Side-chain swaps in a minibinder against a streptococcal thiamine pyrophosphate-binding protein

The starting design is a 65-residue minibinder of two helices and three strands, with no reliably predicted placement on its target, a thiamine pyrophosphate-binding protein from Streptococcus. All structures and outcomes described here are computed from predicted interfaces rather than measured.

Target sequence: MKSKDLISSLKLNGVTRFFGVPDTFLYPITSQLANDELIIVPNEGNAVSMAFGYSITTSRMPVIFLQNSGLGNILDPVQSLVGQAVYNHPMLYIIGFRGGTDDAPQHSECGKVTKKLLEISQFDIYEKDYFTNALDTDIRRIIDNIKKKNKSAASLVDKEFFSDIVNIKNYQISDYNDIL

Starting sequence: MDELVREAKRVLAERGKDPSDEAVARLLEEIGVEPVDDDEIELTAYERRDGSDPTPVSARRVRRN

Predicted starting complex, target first:
Amino acid sequence: MKSKDLISSLKLNGVTRFFGVPDTFLYPITSQLANDELIIVPNEGNAVSMAFGYSITTSRMPVIFLQNSGLGNILDPVQSLVGQAVYNHPMLYIIGFRGGTDDAPQHSECGKVTKKLLEISQFDIYEKDYFTNALDTDIRRIIDNIKKKNKSAASLVDKEFFSDIVNIKNYQISDYNDIL
Amino acid sequence: MDELVREAKRVLAERGKDPSDEAVARLLEEIGVEPVDDDEIELTAYERRDGSDPTPVSARRVRRN
Repeated sequence: MKSKDLISSLKLNGVTRFFGVPDTFLYPITSQLANDELIIVPNEGNAVSMAFGYSITTSRMPVIFLQNSGLGNILDPVQSLVGQAVYNHPMLYIIGFRGGTDDAPQHSECGKVTKKLLEISQFDIYEKDYFTNALDTDIRRIIDNIKKKNKSAASLVDKEFFSDIVNIKNYQISDYNDIL
Repeated sequence: MDELVREAKRVLAERGKDPSDEAVARLLEEIGVEPVDDDEIELTAYERRDGSDPTPVSARRVRRN
């Protein structure tokens, strides 16, 4: 799919605030957001708590974004803050997914662990093959499922998820996951 | 603040949590939500080091709408 179409479909569904830690697979999304739409935080757990505070005070659905290597940093607030036994506030996550089908063999185990962690944490998982040409309807259905199933949604974004080219020359990426 | 508290109370009541003004105000303070004006809120992330008070590590203003 094209990254601009995903952003437009999210915004059409009232998703206009994005909290997280930058990731190169998510660069097509993060590079096209306005400064007040993109909230970069030092830790993925901070993204969850900030998104929760935004969501409960505005009744809007945010996006929480991270690389799958950062999942360990969300486990505490996912269980101890927004978990079903606490404030029970499932939300929408977009996860840069290393260890997909076309990755190097050493990464395939990371991908399996990612999916198992998400399943244990009561996430519904959405991959590239879930999305159709009716992207606005697909996003609406994901958001409705969060509410109906009382489960967070994770959209996994691998290196082949977006078909469009974003100009890298005009963007300096700090790879927070490699540094942190 | 009254609109932020009202909305948070409604959500907490739906979840069967204490919706009192005091409980909501404590939650919003702990998770770092403050009104700036009619259109904006300030979101603050905190980190706690061992045995110390939480320290702010990021703060951003966002539009409510």

Each variant is built on the best design so far, the baseline, and its swaps are discarded unless it takes over that role.

Compared with the starting design, V11R+S58F+R60Y is probably the weaker binder. The swaps put a charge in the first helix and aromatic rings on the third strand. Neither design has a dependable pose, so contacts cannot explain the difference.

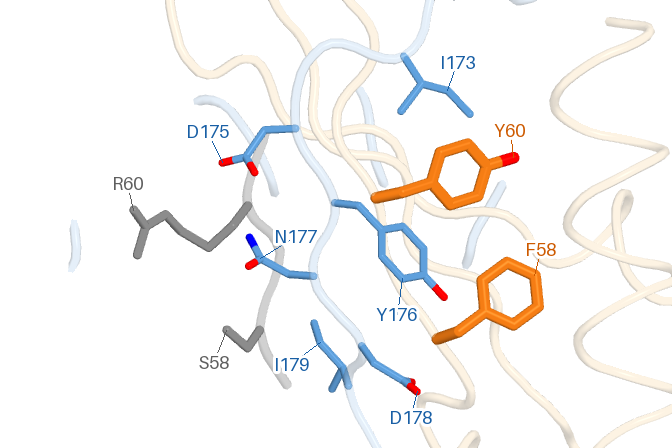
R60Y and S58F near target Asp175, Tyr176, Asp178 and Ile179, with the old binder overlaid on the new pose; old side chains are gray, new ones orange and target residues blue. Here and below, any dashes link polar atoms that lie close in one sampled model; the discussion ignores those that don't recur across predictions.

With I31T+D50P+S58A, predicted binding is greatly enhanced. A defined pose emerges, with binder Thr31, in the second helix, resting against target Phe52 and Gly53. Binder Ala58, on the third strand, only grazes the target around Pro42, and the loop residue Pro50 makes no lasting contact. The smaller threonine may let the helices approach more closely, and proline may stiffen the loop, but no swap is tested alone. This variant becomes the baseline.

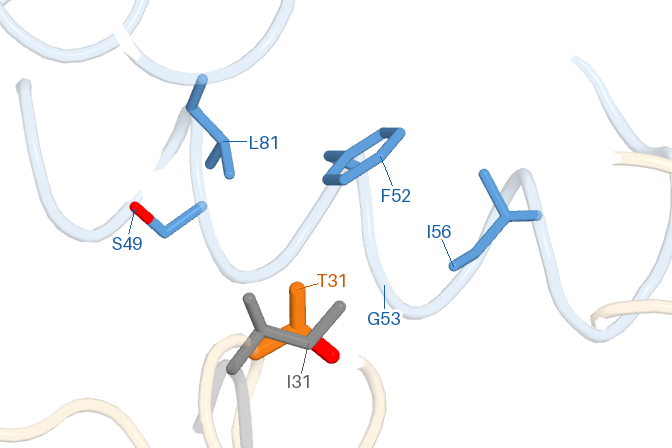
I31T beside target Phe52, Gly53 and Ile56.

In the model, V62P+R63K+R64E severely impairs recognition, and the pose becomes uncertain. In the baseline, binder Val62 lies against target Ile39, Arg63 forms a backbone hydrogen bond with target Arg17 and a salt bridge with target Asp36, and Arg64 makes a backbone bond with target Arg60. Proline lacks an amide hydrogen and fits strands poorly, so it may distort this whole segment.

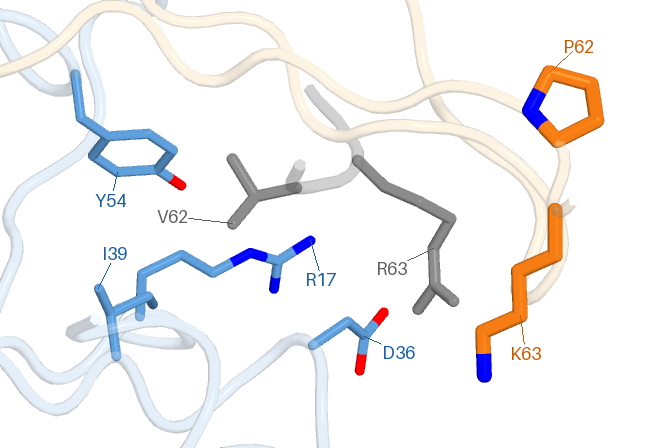
V62P and R63K overlaid on the earlier pose, near target Arg17, Asp36 and Ile39.

For K17R+A45L, the predicted change is a large decrease in binding, with no reliable placement. Binder Lys17, in a loop, had hydrogen-bonded to the backbone of target Val86, while Ala45, on the second strand, fitted against target Asn46 and Met50. Arginine could offer a similar bond, so crowding by leucine is a plausible but untested cause.

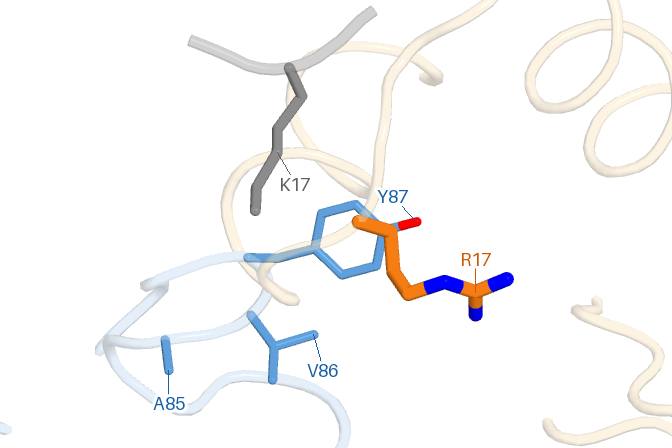
K17R overlaid on the earlier pose, near target Ala85, Val86 and Tyr87.

Against the baseline, R15N+V57H is probably a much weaker binder. In the first helix, Asn15 keeps bonds to target Asn88 and His89 but loses arginine's bond to the backbone of target Tyr87. On the third strand, His57 still touches target Pro42 and adds a bond to target Asn46. Binder Arg60, however, loses its salt bridge with target Asp178 and its contact with target Asn35, which may outweigh the gains.

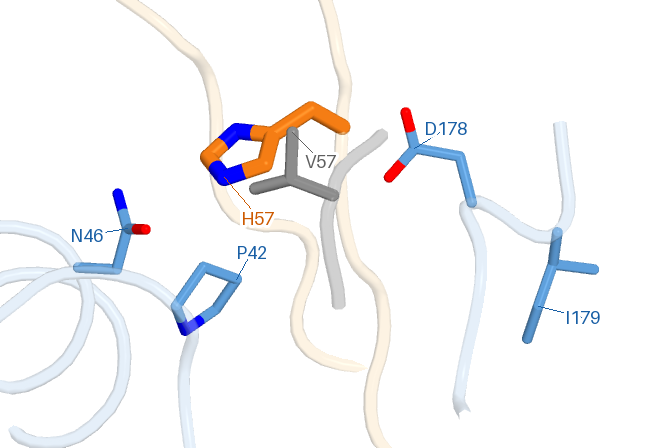
V57H near target Pro42, Asn46 and Asp178.

With E7N+V11R in the first helix, binding is expected to improve greatly. Binder Glu7 had bonded to target Ser59, whereas the shorter, neutral Asn7 bonds to the backbone of target Thr57 and still packs against that residue. Binder Val11 touched only target Ile56; Arg11 keeps that contact and extends to pack against and hydrogen-bond with target His89. Binder Ala8 and Arg60 gain bonds to the backbones of target Ile56 and Ile40, respectively, although binder Arg15 gives up its bonds to target Tyr87 and His89. Together the swaps appear to seat the helix better, and the variant becomes the baseline.

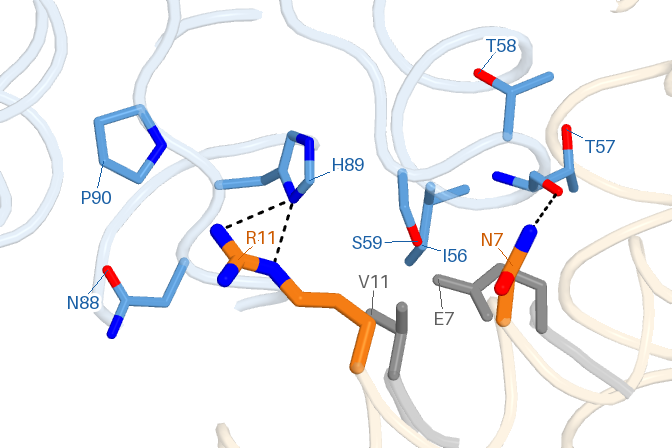
E7N and V11R near target Ile56, Thr57, Ser59 and His89.

According to the model, R11Y+R63D strongly impairs recognition. Binder Tyr11 retains the contacts with target Ile56 and His89 and adds others with target Phe52 and Tyr87, but the neighbouring binder residues Ala8, Arg10 and Arg15 lose hydrogen bonds, suggesting that the rigid ring shifts the helix. Binder Asp63 keeps its backbone bond to target Arg17, but exchanges a like-charge encounter with that residue for one with target Asp36.

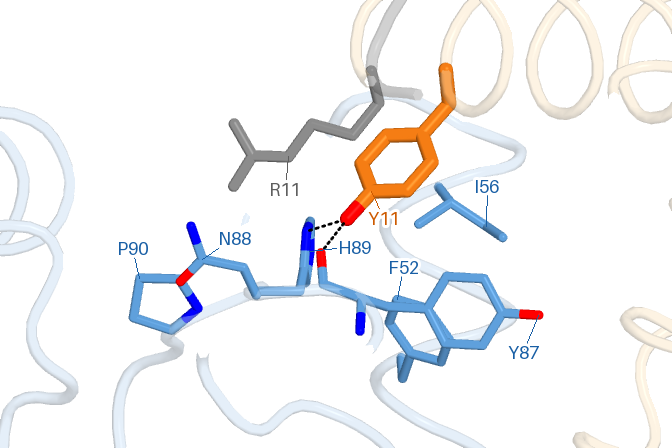
R11Y near target Phe52, Ile56, Tyr87 and His89.

The computed effect of E3Y+N7T+L27M is a decrease in binding. Binder Tyr3, like the glutamate, only brushes target Thr57, and Met27 covers the same target residues as leucine: Phe52, Ile56 and Tyr87. Binder Thr7 packs against target Thr57 and Thr58 but lacks asparagine's hydrogen bond, and Arg11 loses target His89. A loosened first helix may account for the decline.

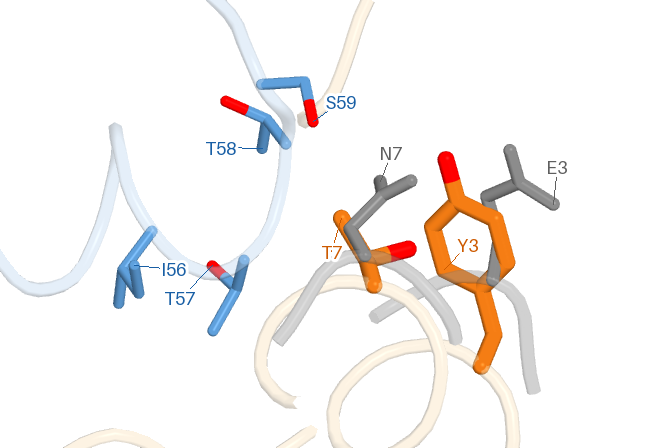
N7T and E3Y near target Ile56, Thr57, Thr58 and Ser59.

Relative to the baseline, E3Q+L27M+R63K is probably the weaker binder. Binder Gln3 has no persistent contact, and Lys63 loses the backbone bond to target Arg17. As in the previous variant, Met27 keeps leucine's partners while binder Thr31 loses target Gly53 and binder Lys17 gains contacts with target Gln84 and Val86. The repetition suggests that methionine subtly repositions the second helix.

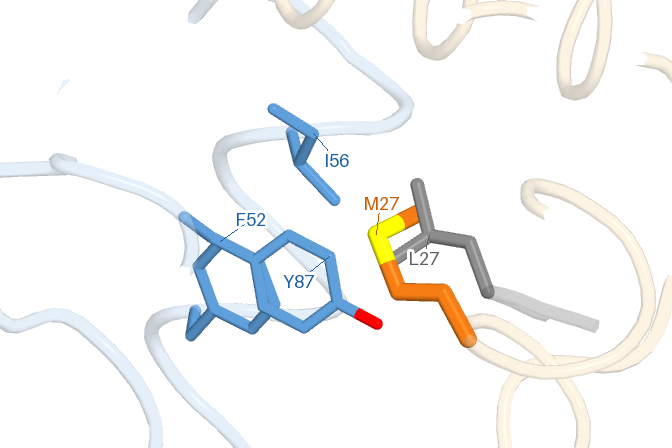
L27M against target Phe52, Ile56 and Tyr87.

With L28I+Y46S, predicted binding falls sharply, and the pose is no longer dependable. Binder Leu28 and Tyr46 had only skimmed target Thr57 and Asn46, respectively, so their contacts do not explain the loss. They may instead support the binder's own fold.

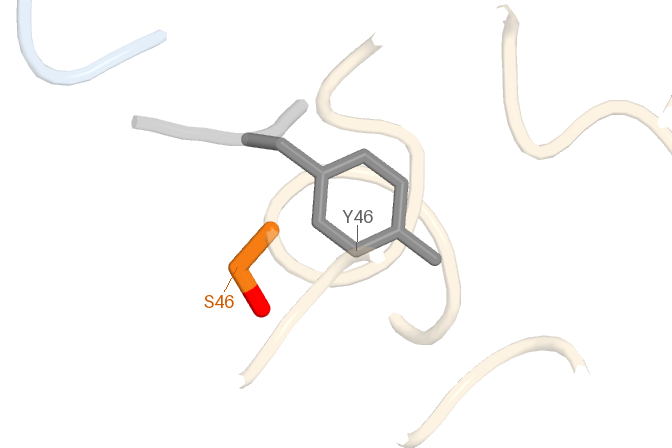
Y46S overlaid on the earlier pose, with no target residue close enough to be drawn.

In the prediction, V33I+Y46N+R64Q badly impairs recognition and leaves the placement unresolved. Binder Val33, on the first strand, had fitted against target Gly53 and Thr57, where an extra methyl group may not be tolerated. The variant also alters Arg64 and again removes Tyr46 from the binder, so the cause is ambiguous.

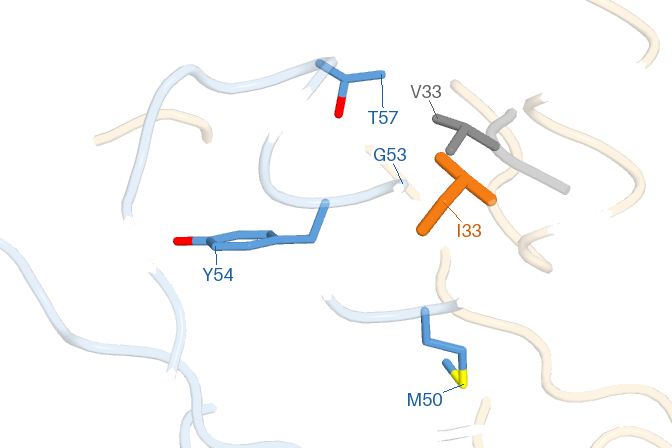
V33I near target Met50, Gly53, Tyr54 and Thr57.

For R15F+R64K, the model indicates a decrease in binding. Binder Phe15 still lies against target Asn88 but cannot donate arginine's hydrogen bond to its backbone. Binder Arg11 picks up such a bond, which may partly compensate. Binder Lys64 preserves the backbone bond to target Arg60 and adds contact with target Thr58, making position 15 the likelier source of the loss.

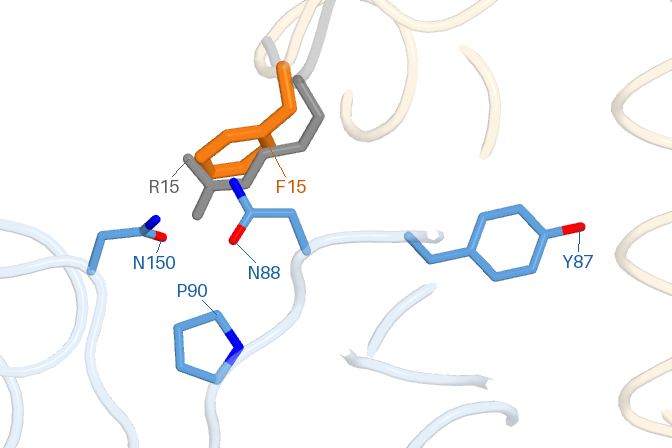
R15F near target Tyr87, Asn88 and Pro90.

Next to the baseline, R11K+E30A+I41Q is probably a far weaker binder, with no trustworthy pose. Lysine may not reproduce the fit of binder Arg11 against target Ile56 and His89. Alanine cannot make the hydrogen bond from binder Glu30 to target Tyr87, and glutamine puts a polar group where binder Ile41 met target Tyr54. Any of these could contribute.

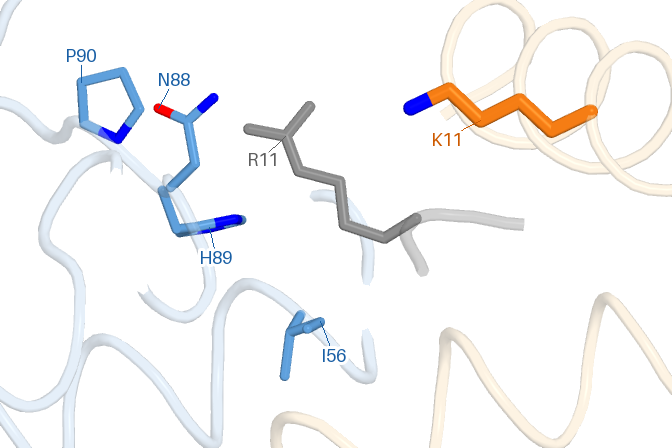
R11K overlaid on the earlier pose, near target Ile56, Asn88 and His89.

With N7R+E30R+V62P, binding is presumably much reduced, and the model finds no secure placement. Long, positive side chains replace binder Asn7 and Glu30, the hydrogen-bonding partners of target Thr57 and Tyr87. Proline again interrupts the third strand, where binder Val62 had packed against target Arg17, Ile39 and Tyr54.

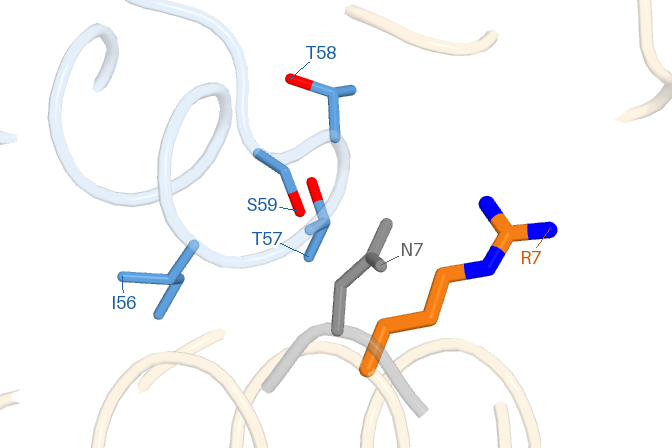
N7R near target Ile56, Thr57, Thr58 and Ser59.

By the model's account, E3D+V33D+R63D greatly impairs recognition, leaving the pose in doubt. Binder Glu3 is peripheral, and Asp63 was compatible with a pose in an earlier, albeit much weaker, variant. Suspicion therefore falls on Asp33, which would bury a charge against target Gly53 and Thr57.

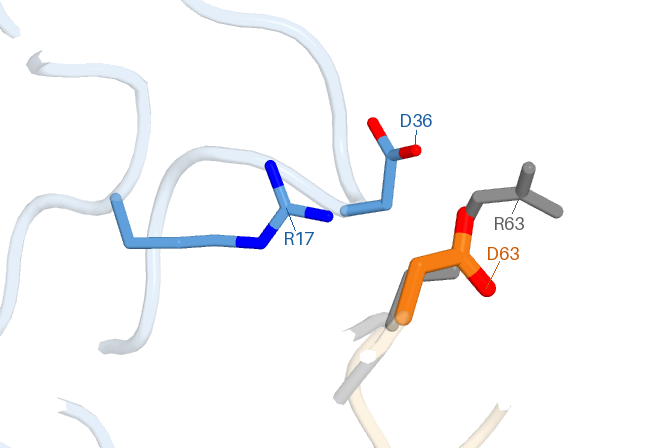
R63D near target Arg17 and Asp36.

The predicted result of N7E+N65S is a large decrease in binding. Binder Glu7 regains its bond to target Ser59 at the expense of the one to the Thr57 backbone. Binder Ala8 loses its bond to target Ile56, and Arg11 loses target His89. This suggests that Arg11 needs Asn7 to position it, although terminal Ser65 also retains little of asparagine's contact with target Arg60.

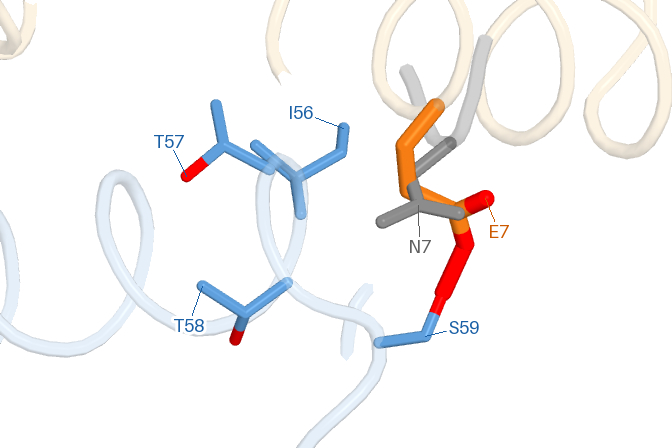
N7E near target Ile56, Thr57, Thr58 and Ser59.

The best design overall carries E7N+V11R+I31T+D50P+S58A. It has a confidently modelled interface and is predicted to bind far better than the starting design.

Final sequence: MDELVRNAKRRLAERGKDPSDEAVARLLEETGVEPVDDDEIELTAYERRPGSDPTPVAARRVRRN

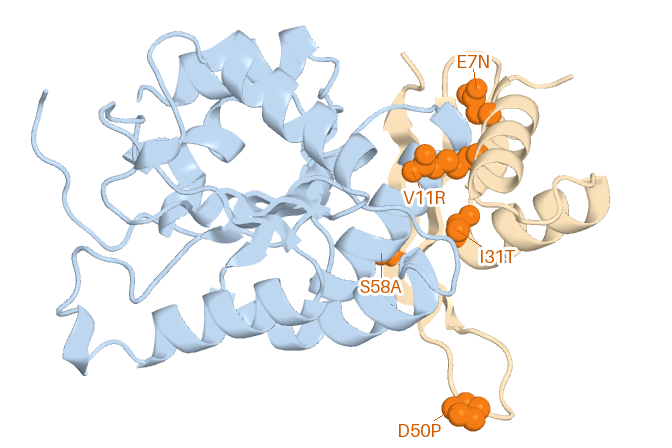
The final complex, with the target pale blue, the binder pale orange and the side chains that differ from the start as orange spheres.

On this target, the predictions favor close, uncharged packing along the helix from Asn46 to Thr58, with hydrogen bonds at its end and on the loop from Val86 to His89. In the binder, packing comes from compact residues at Thr31, Val33 and Ala45 and aliphatic ones at Leu27, Ile41 and Leu43. The polar anchors are a short amide at position 7 for the backbone of target Thr57, arginines at 11 and 15 for target His89 and Asn88, and Lys17 and Glu30 for target Val86 and Tyr87. Binder Arg60, Val62, Arg63 and Arg64 hold the third strand and tail against target Ile39, Ile40, Arg17 and Arg60.

Because every variant combines swaps, the cautions are inferences. The predictions argue against proline at binder position 62, added bulk or charge at 33, added bulk at 45, aromatic rings at 11 or 15, and replacing Asn7, Glu30 or Tyr46. New contacts do not appear to help when they displace the hydrogen bonds that seat the first helix.